The target is a VOC domain-containing protein from Pseudomonadota.

Target sequence: MFSHVCMGVTDVERAFAFYAPLMEALRLDLKFRDPHGWTGWKPAGAPRPLFLIGRPFDGAPHAPGNGQMTAFLAADRATVDRVYALALRAGGASEGAPGLRPHYHPDYYGAYFRDLDGNKLCVCCHEPA

Starting binder: MKEVSSKEELKEALEKFLELLKTEKVKKRFKEFMEKILKSESSNFVVYIKKTEDNTLNLVVIDSEGEIFFAQYNLKKPDELILKIFK

A model of the two together, with the target as the first chain:
């Protein structure tokens, strides 16, 4: 499906401190840290897709895209709850507490938040409890 | 990563990180940083410690107020220690 997804951040070290505990909770392994480029995570046991963070290429200040959201799959609802709690604890902003969204389908359980740069994220589980 | 519920557990985790630092210069800097972390009035902490394949140690401590303490240490550059506090 995807080779990689890139997310723009203002300060890569600040963003790393935010994302690293979240990625570990999602069982995503840190693959590389390039101090002059991208930092990236991958699924355990697979080489792709990559989730990458880095500064905007054109050197302009980061601005999150309107209507854009990156959604991560969680294995279970407890992981959704944990990732959301970690994100808020690390200074992220809520965009929707963990819960069912039956409008999508009966088992959809998701949470929504923004990172420290205002990028919107989702963590969700599609499996029954 | 690990959720710790006492300053004694936090100090143990921080001392494990300290033991991995190679020079007295960076050990002294990290001890001062530890003192700042341990002065937190928080009752619990999230502690993340990970070594990457390029021999870089990463420490993230998040207190219950959302303050983030960050350390990074490249074992190949033994006198260079990055320390930051975010929030």
């Amino acid at each position: 499906m995807f080779s990689h997804v890139c997310m723009g951040v203002t300060d890569v070290e600040r963003a790393f401190a935010f994302y690293a505990p979240l990625m570990e909770a999602l069982r995503l392994d840190l693959k590389f840290r390039d101090p002059h480029g991208w930092t990236g995570w991958k699924p355990a046991g697979a080489p792709r897709p990559l989730f990458l963070i880095g500064r905007p290429f054109d050197g302009a200040p980061h601005a999150p895209g309107n209507g854009q959201m990156t959604a991560f799959l969680a294995a279970d609802r407890a992981t959704v709850d944990r990732v959301y709690a970690l994100a808020l604890r690390a200074g992220g902003a809520s965009e929707g507490a963990p819960g069912l969204r039956p409008h999508y389908h009966p088992d959809y359980y998701g949470a929504y938040f923004r990172d420290l740069d205002g990028n919107k994220l989702c963590v969700c589980c599609h499996e029954p409890a | 990563m690990k959720e710790v519920s006492s300053k004694e557990e936090l100090k143990e985790a921080l001392e494990k990180f300290l033991e991995l630092l190679k020079t007295e210069k960076v050990k002294k800097r990290f001890k001062e940083f530890m003192e700042k972390i341990l002065k937190s009035e928080s009752s619990n902490f999230v502690v993340y410690i990970k070594k990457t394949e390029d021999n870089t140690l990463n420490l993230v401590v998040i207190d219950s107020e959302g303050e983030i303490f960050f350390a990074q240490y490249n074992l190949k550059k033994p006198d260079e220690l990055i320390l930051k506090i975010f929030k």

All structures and outcomes here are computed predictions, and none has been checked by experiment.

## Mutant 1

The binder gets glutamate in place of Asn58 and tryptophan in place of Gly66. Asn58 touches target Phe16 and hydrogen-bonds to target Arg33, while Gly66 grazes target Arg89.

The calculation strongly disfavors the pair and finds no reliable binding pose. Glutamate might complement arginine, but burying its charge beside phenylalanine could be costly, as could the tryptophan's bulk.

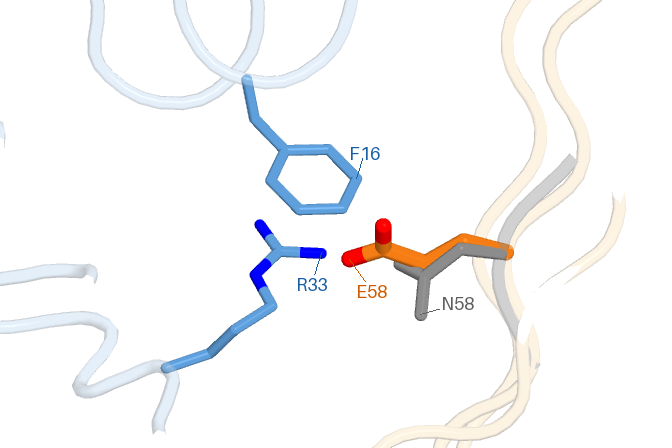
Glutamate (orange) in place of Asn58 (gray), overlaid on the template pose, with target Phe16 and Arg33 (blue). In every panel, a dashed line is a polar contact in that particular model; the text counts only contacts that most of the models share.

## Mutant 2

Next come leucine in place of Tyr48 and serine in place of Phe86. Tyr48 lies against target Phe16, Ala20, Pro21 and Glu24, and Phe86 against target Arg14 and Ala17.

Predicted binding is much weaker, with no convincing complex. Small alanines probably leave room on this target helix that broad rings fill well.

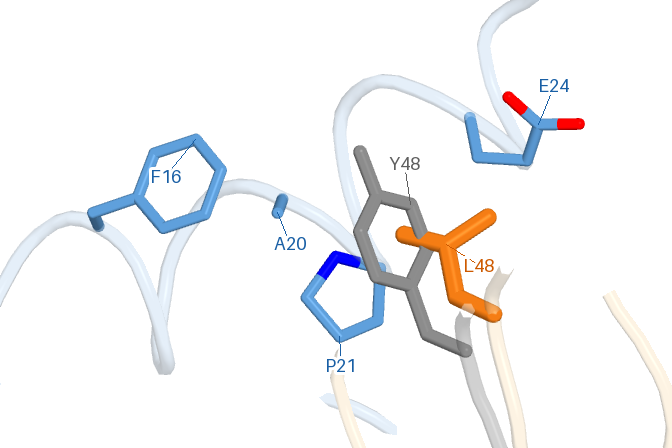
Leucine in place of Tyr48, with target Phe16, Ala20, Pro21 and Glu24.

## Mutant 3

This mutant has aspartate in place of Val46, tyrosine in place of Lys50 and valine in place of Ile85. Val46 contacts target Leu86 and Arg89, Lys50 brushes target Glu24, and Ile85 has no consistent partner.

It underperforms badly in silico and cannot be placed confidently. A carboxylate against the target's leucine is one plausible cause.

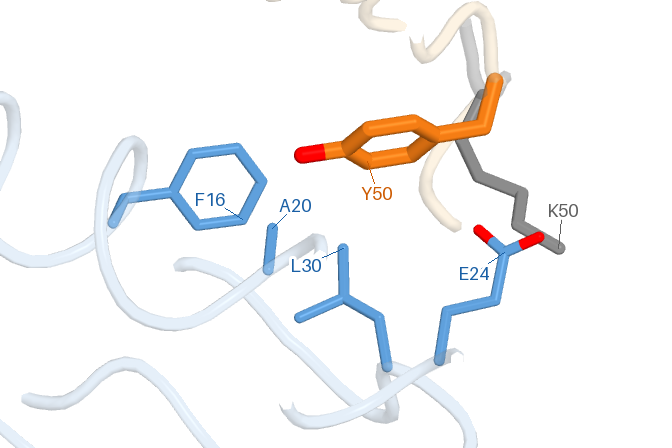
Tyrosine in place of Lys50, overlaid on the template pose near target Glu24 and Leu30.

## Mutant 4

The changes are tyrosine in place of Ile62 and isoleucine in place of Phe70. Ile62 meets target Arg89 and Ala90, with a backbone hydrogen bond to the arginine. Phe70 covers target Glu13 and Phe16.

A weaker binder is expected, and its pose is uncertain. Tyrosine may crowd one site while isoleucine underfills the other.

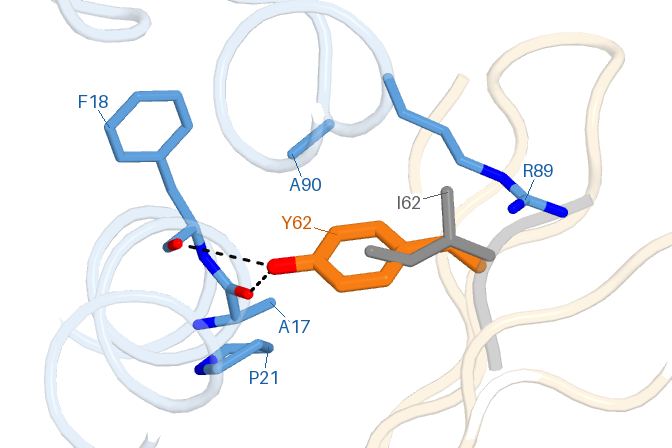
Tyrosine in place of Ile62, with target Pro21, Arg89 and Ala90.

## Mutant 5

Tyrosine goes in place of Phe45, which skims target Arg89, and asparagine in place of Phe70, the ring against target Glu13 and Phe16.

This mutant is disfavored by the calculation, with no dependable pose. Losing the ring at 70 seems the likelier cause, though neither change is tested alone.

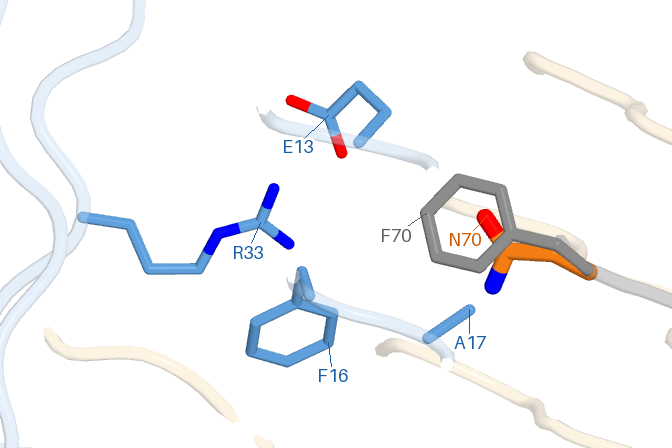
Asparagine in place of Phe70, overlaid on the template pose near target Glu13 and Phe16.

## Mutant 6

Here the binder takes tyrosine in place of Glu3, which salt-bridges to target Arg89, and arginine in place of Tyr48, which rests on the target helix around Ala20.

It is predicted to bind far more weakly, and no clear pose emerges. Giving up both a charge pair and aromatic packing could account for that.

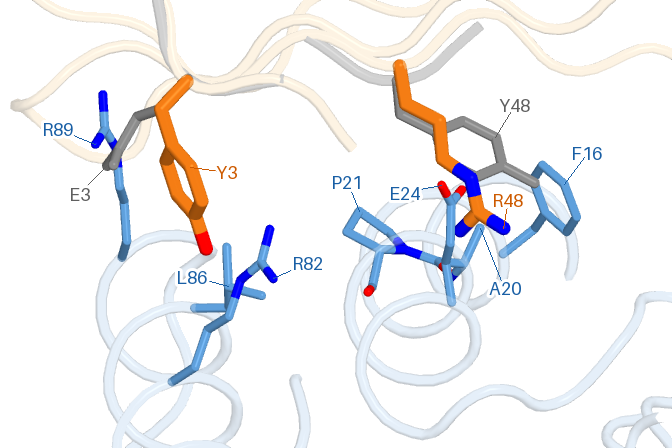
Tyrosine at 3 and arginine at 48, overlaid on the template pose, with target Ala20, Glu24 and Arg89.

## Mutant 7

Serine goes in place of both Asn44, a loop residue hydrogen-bonded to target Arg89, and Thr52, a strand residue touching target Leu30.

The calculation strongly favors this mutant, which replaces the starting binder as the template. Ser44 keeps the hydrogen bonds, and Ser52 reaches target Phe32 as well as Leu30. Binder Glu53, Val60 and Lys84 gain contacts with target Lys31, Phe16 and Glu13, respectively. Dropping threonine's methyl may let the binder settle closer to the target strand, but either serine could be responsible.

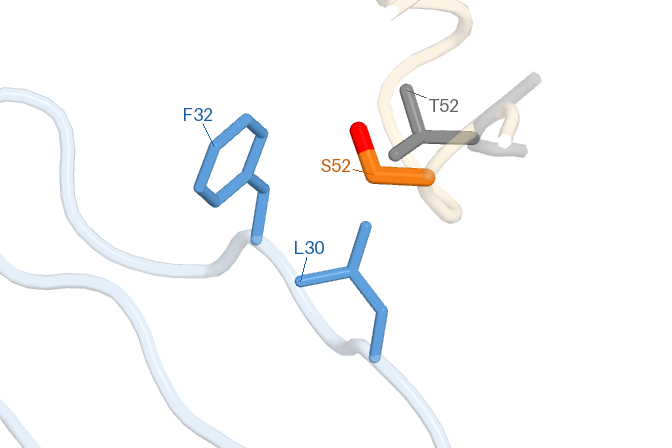
Serine in place of Thr52, with target Leu30 and Phe32.

## Mutant 8

The new template receives glycine in place of Tyr48 and serine in place of Asn58. Both old residues touch target Phe16, and Tyr48 also meets target Ala20 and Glu24.

Expected binding is much weaker, without a credible pose. Glycine presumably leaves a hole in the interface and loosens its own strand.

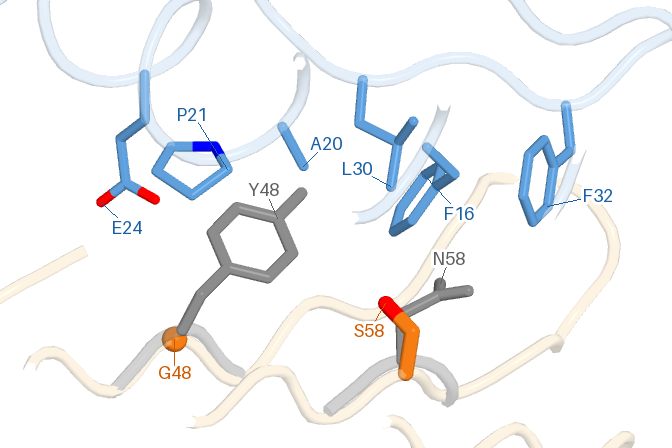
Glycine at 48 and serine at 58, overlaid on the template pose near target Phe16 and Ala20.

## Mutant 9

This one has arginine in place of Lys50, now salt-bridged to target Glu24, and tyrosine in place of Phe70, which contacts target Glu13 and Phe16.

It is predicted to bind more tightly and becomes the template. Those contacts survive, and Tyr70 adds a hydrogen bond to target Arg33. Binder Glu53 and Asp54 gain hydrogen bonds to the target backbone at Lys31 and Arg33, while binder Ile68 reaches target Ala17. The hydroxyl plausibly helps by adding a polar contact without sacrificing the ring.

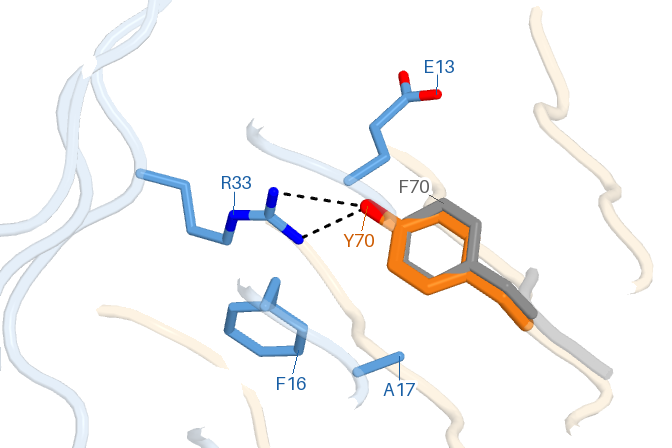
Tyrosine in place of Phe70, with target Glu13, Phe16 and Arg33.

## Mutant 10

Valine in place of Phe45 accompanies phenylalanine in place of Ser64. Both old residues make only glancing contact with target Arg89.

The pair is heavily disfavored by the calculation and has no trustworthy pose. Such marginal contacts do not explain the loss.

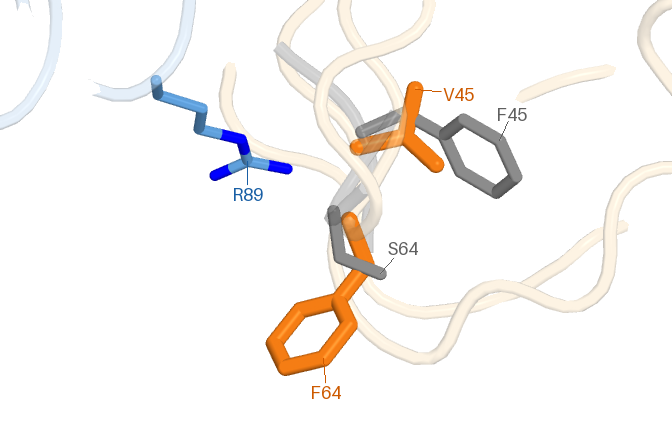
Valine at 45 and phenylalanine at 64, with target Arg89.

## Mutant 11

The changes are leucine in place of Val60, histidine in place of Lys84 and glutamate in place of Lys87. Val60 sits on target Phe16 and Ala17, Lys84 salt-bridges to target Glu13, and Lys87 makes no lasting contact.

A far weaker binder is expected, with its placement unresolved. Leucine may overfill a snug site, and mostly neutral histidine is probably a poor partner for glutamate.

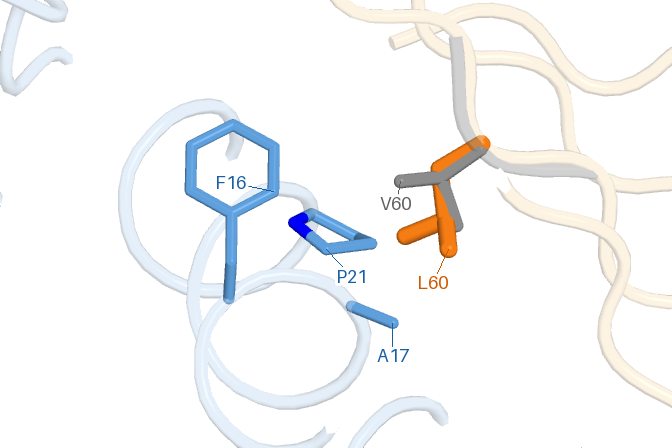
Leucine in place of Val60, overlaid on the template pose near target Phe16 and Ala17.

## Mutant 12

Lysine returns in place of Arg50, the partner of target Glu24. Isoleucine goes in place of Asn58, which touches target Phe16 and hydrogen-bonds to target Arg33.

The mutant underperforms in silico. Ile58 touches both residues but cannot make that bond, and Lys50 has no stable contact. Despite gains elsewhere, binder Ser52 loses its packing and binder Glu53 its backbone bond, suggesting a looser hold on the target strand.

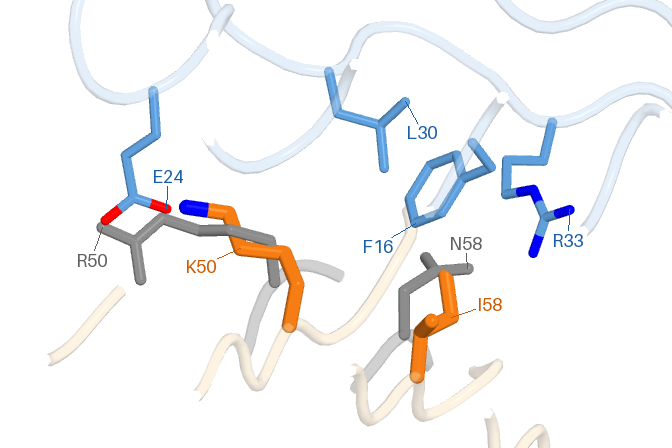
Isoleucine at 58 and lysine at 50, with target Phe16, Glu24 and Arg33.

## Mutant 13

This mutant puts tyrosine in place of both Val46 and Phe86, and glutamine in place of Ser64. Val46 contacts target Leu86 and Arg89, Phe86 contacts target Glu13 and Arg14, and Ser64 hardly reaches target Arg89.

Binding is predicted to weaken. Tyr46 trades target Arg89 for Pro21, Tyr86 keeps only target Arg14, and Gln64 stays peripheral. New hydrogen bonds form to target Glu13, but binder Met1 loses packing and binder Ser44 its backbone bond. The larger ring at 46 may displace them.

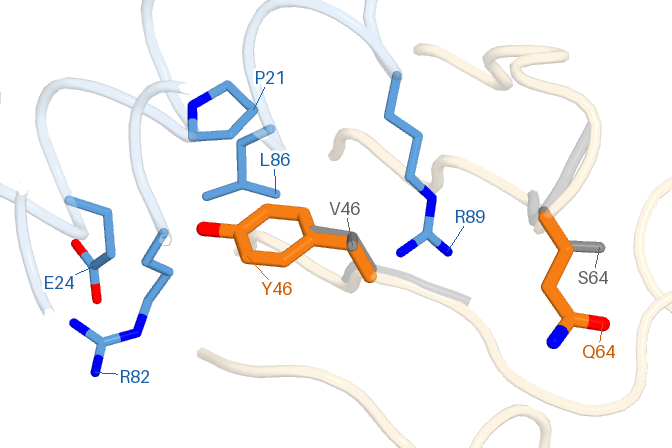
Tyrosine at 46 and glutamine at 64, with target Pro21, Leu86 and Arg89.

## Mutant 14

Aspartate goes in place of Ser44, whose backbone bonds to target Arg89, and phenylalanine in place of Tyr70, which bonds to target Arg33.

The calculation disfavors this combination, even though Asp44 adds a salt bridge to target Arg89. Phe70 retains its packing, but binder positions 70 and 54 both lose their hydrogen bonds to target Arg33, which hints that the hydroxyl matters.

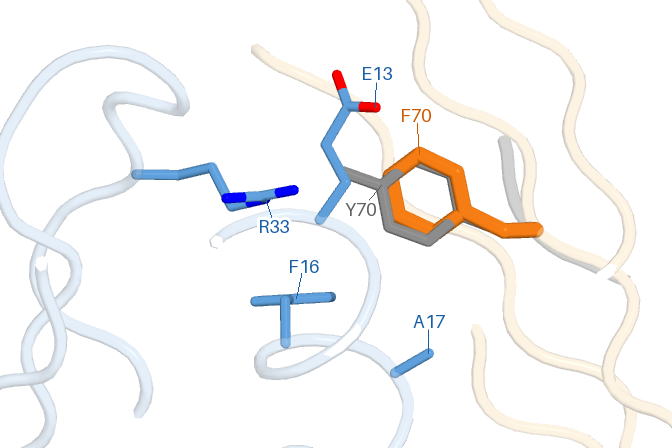
Phenylalanine in place of Tyr70, with target Glu13, Phe16 and Arg33.

## Mutant 15

Glutamate appears in place of both Asp54 and Tyr70, with valine in place of Ile62. Asp54 and Tyr70 hydrogen-bond to target Arg33, Tyr70 also covers target Glu13 and Phe16, and Ile62 engages target Arg89.

Predicted binding drops sharply, leaving no well-defined complex. Glu70 lacks the ring and may repel target Glu13, although the other changes could contribute.

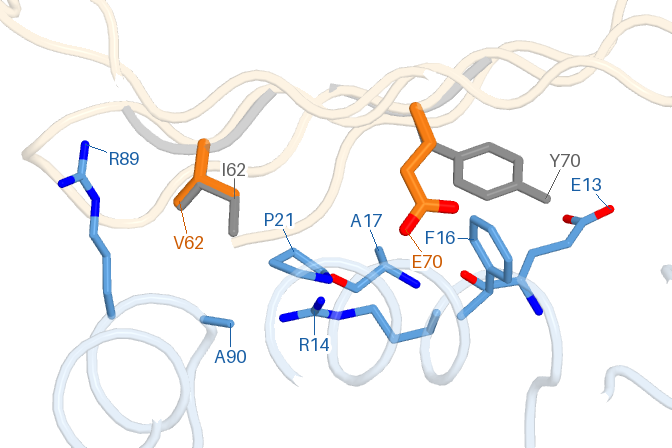
Valine at 62 and glutamate at 70, overlaid on the template pose, with target Glu13, Phe16 and Arg89.

## Mutant 16

The binder gets asparagine in place of Asp54, valine in place of Thr56 and lysine in place of Ile82. Asp54 bonds to the backbone of target Arg33, Thr56 grazes that residue, and Ile82 just reaches target Glu13.

This mutant outperforms the template in silico and is kept. Asn54 preserves the bond and touches target Phe32, Val56 rests against target Arg33, and Lys82 salt-bridges to target Glu13. Firming up marginal contacts probably helps, though no single change can be credited.

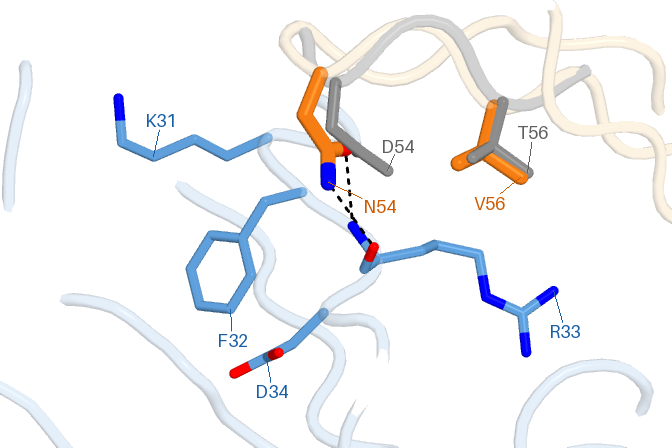
Asparagine at 54 and valine at 56, with target Phe32 and Arg33.

## What the predictions favor

The best design combines mutants 7, 9 and 16 and is predicted to bind much more tightly than the starting binder.

Final sequence: MKEVSSKEELKEALEKFLELLKTEKVKKRFKEFMEKILKSESSSFVVYIRKSENNVLNLVVIDSEGEIFYAQYNLKKPDELKLKIFK

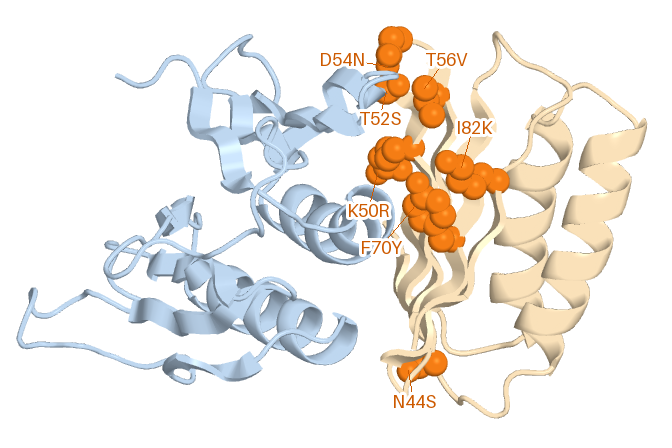
The final complex, with the target pale blue, the binder pale orange and changed side chains as orange spheres.

The predictions favor a binder sheet that lays aromatic rings at 48, 70 and 86 along the target helix from Glu13 to Glu24. Aliphatic side chains complete the surface, with binder Val60 on that helix and binder Val46 and Ile62 by target Arg89.

Around this patch they favor complementary charges: binder Glu3 for target Arg89, Arg50 for target Glu24, and Lys82 and Lys84 for target Glu13. The target strand from Leu30 to Arg33 suits a small serine at binder position 52, valine at 56, and hydrogen bonds from 53, 54, 58 and 70.

Since every mutant combines changes, the warnings are inferences. Avoid removing the rings, enlarging binder positions 46, 60 or 62, or putting acids at 46, 58 or 70. Even lightly contacting positions such as 45 and 64 deserve care.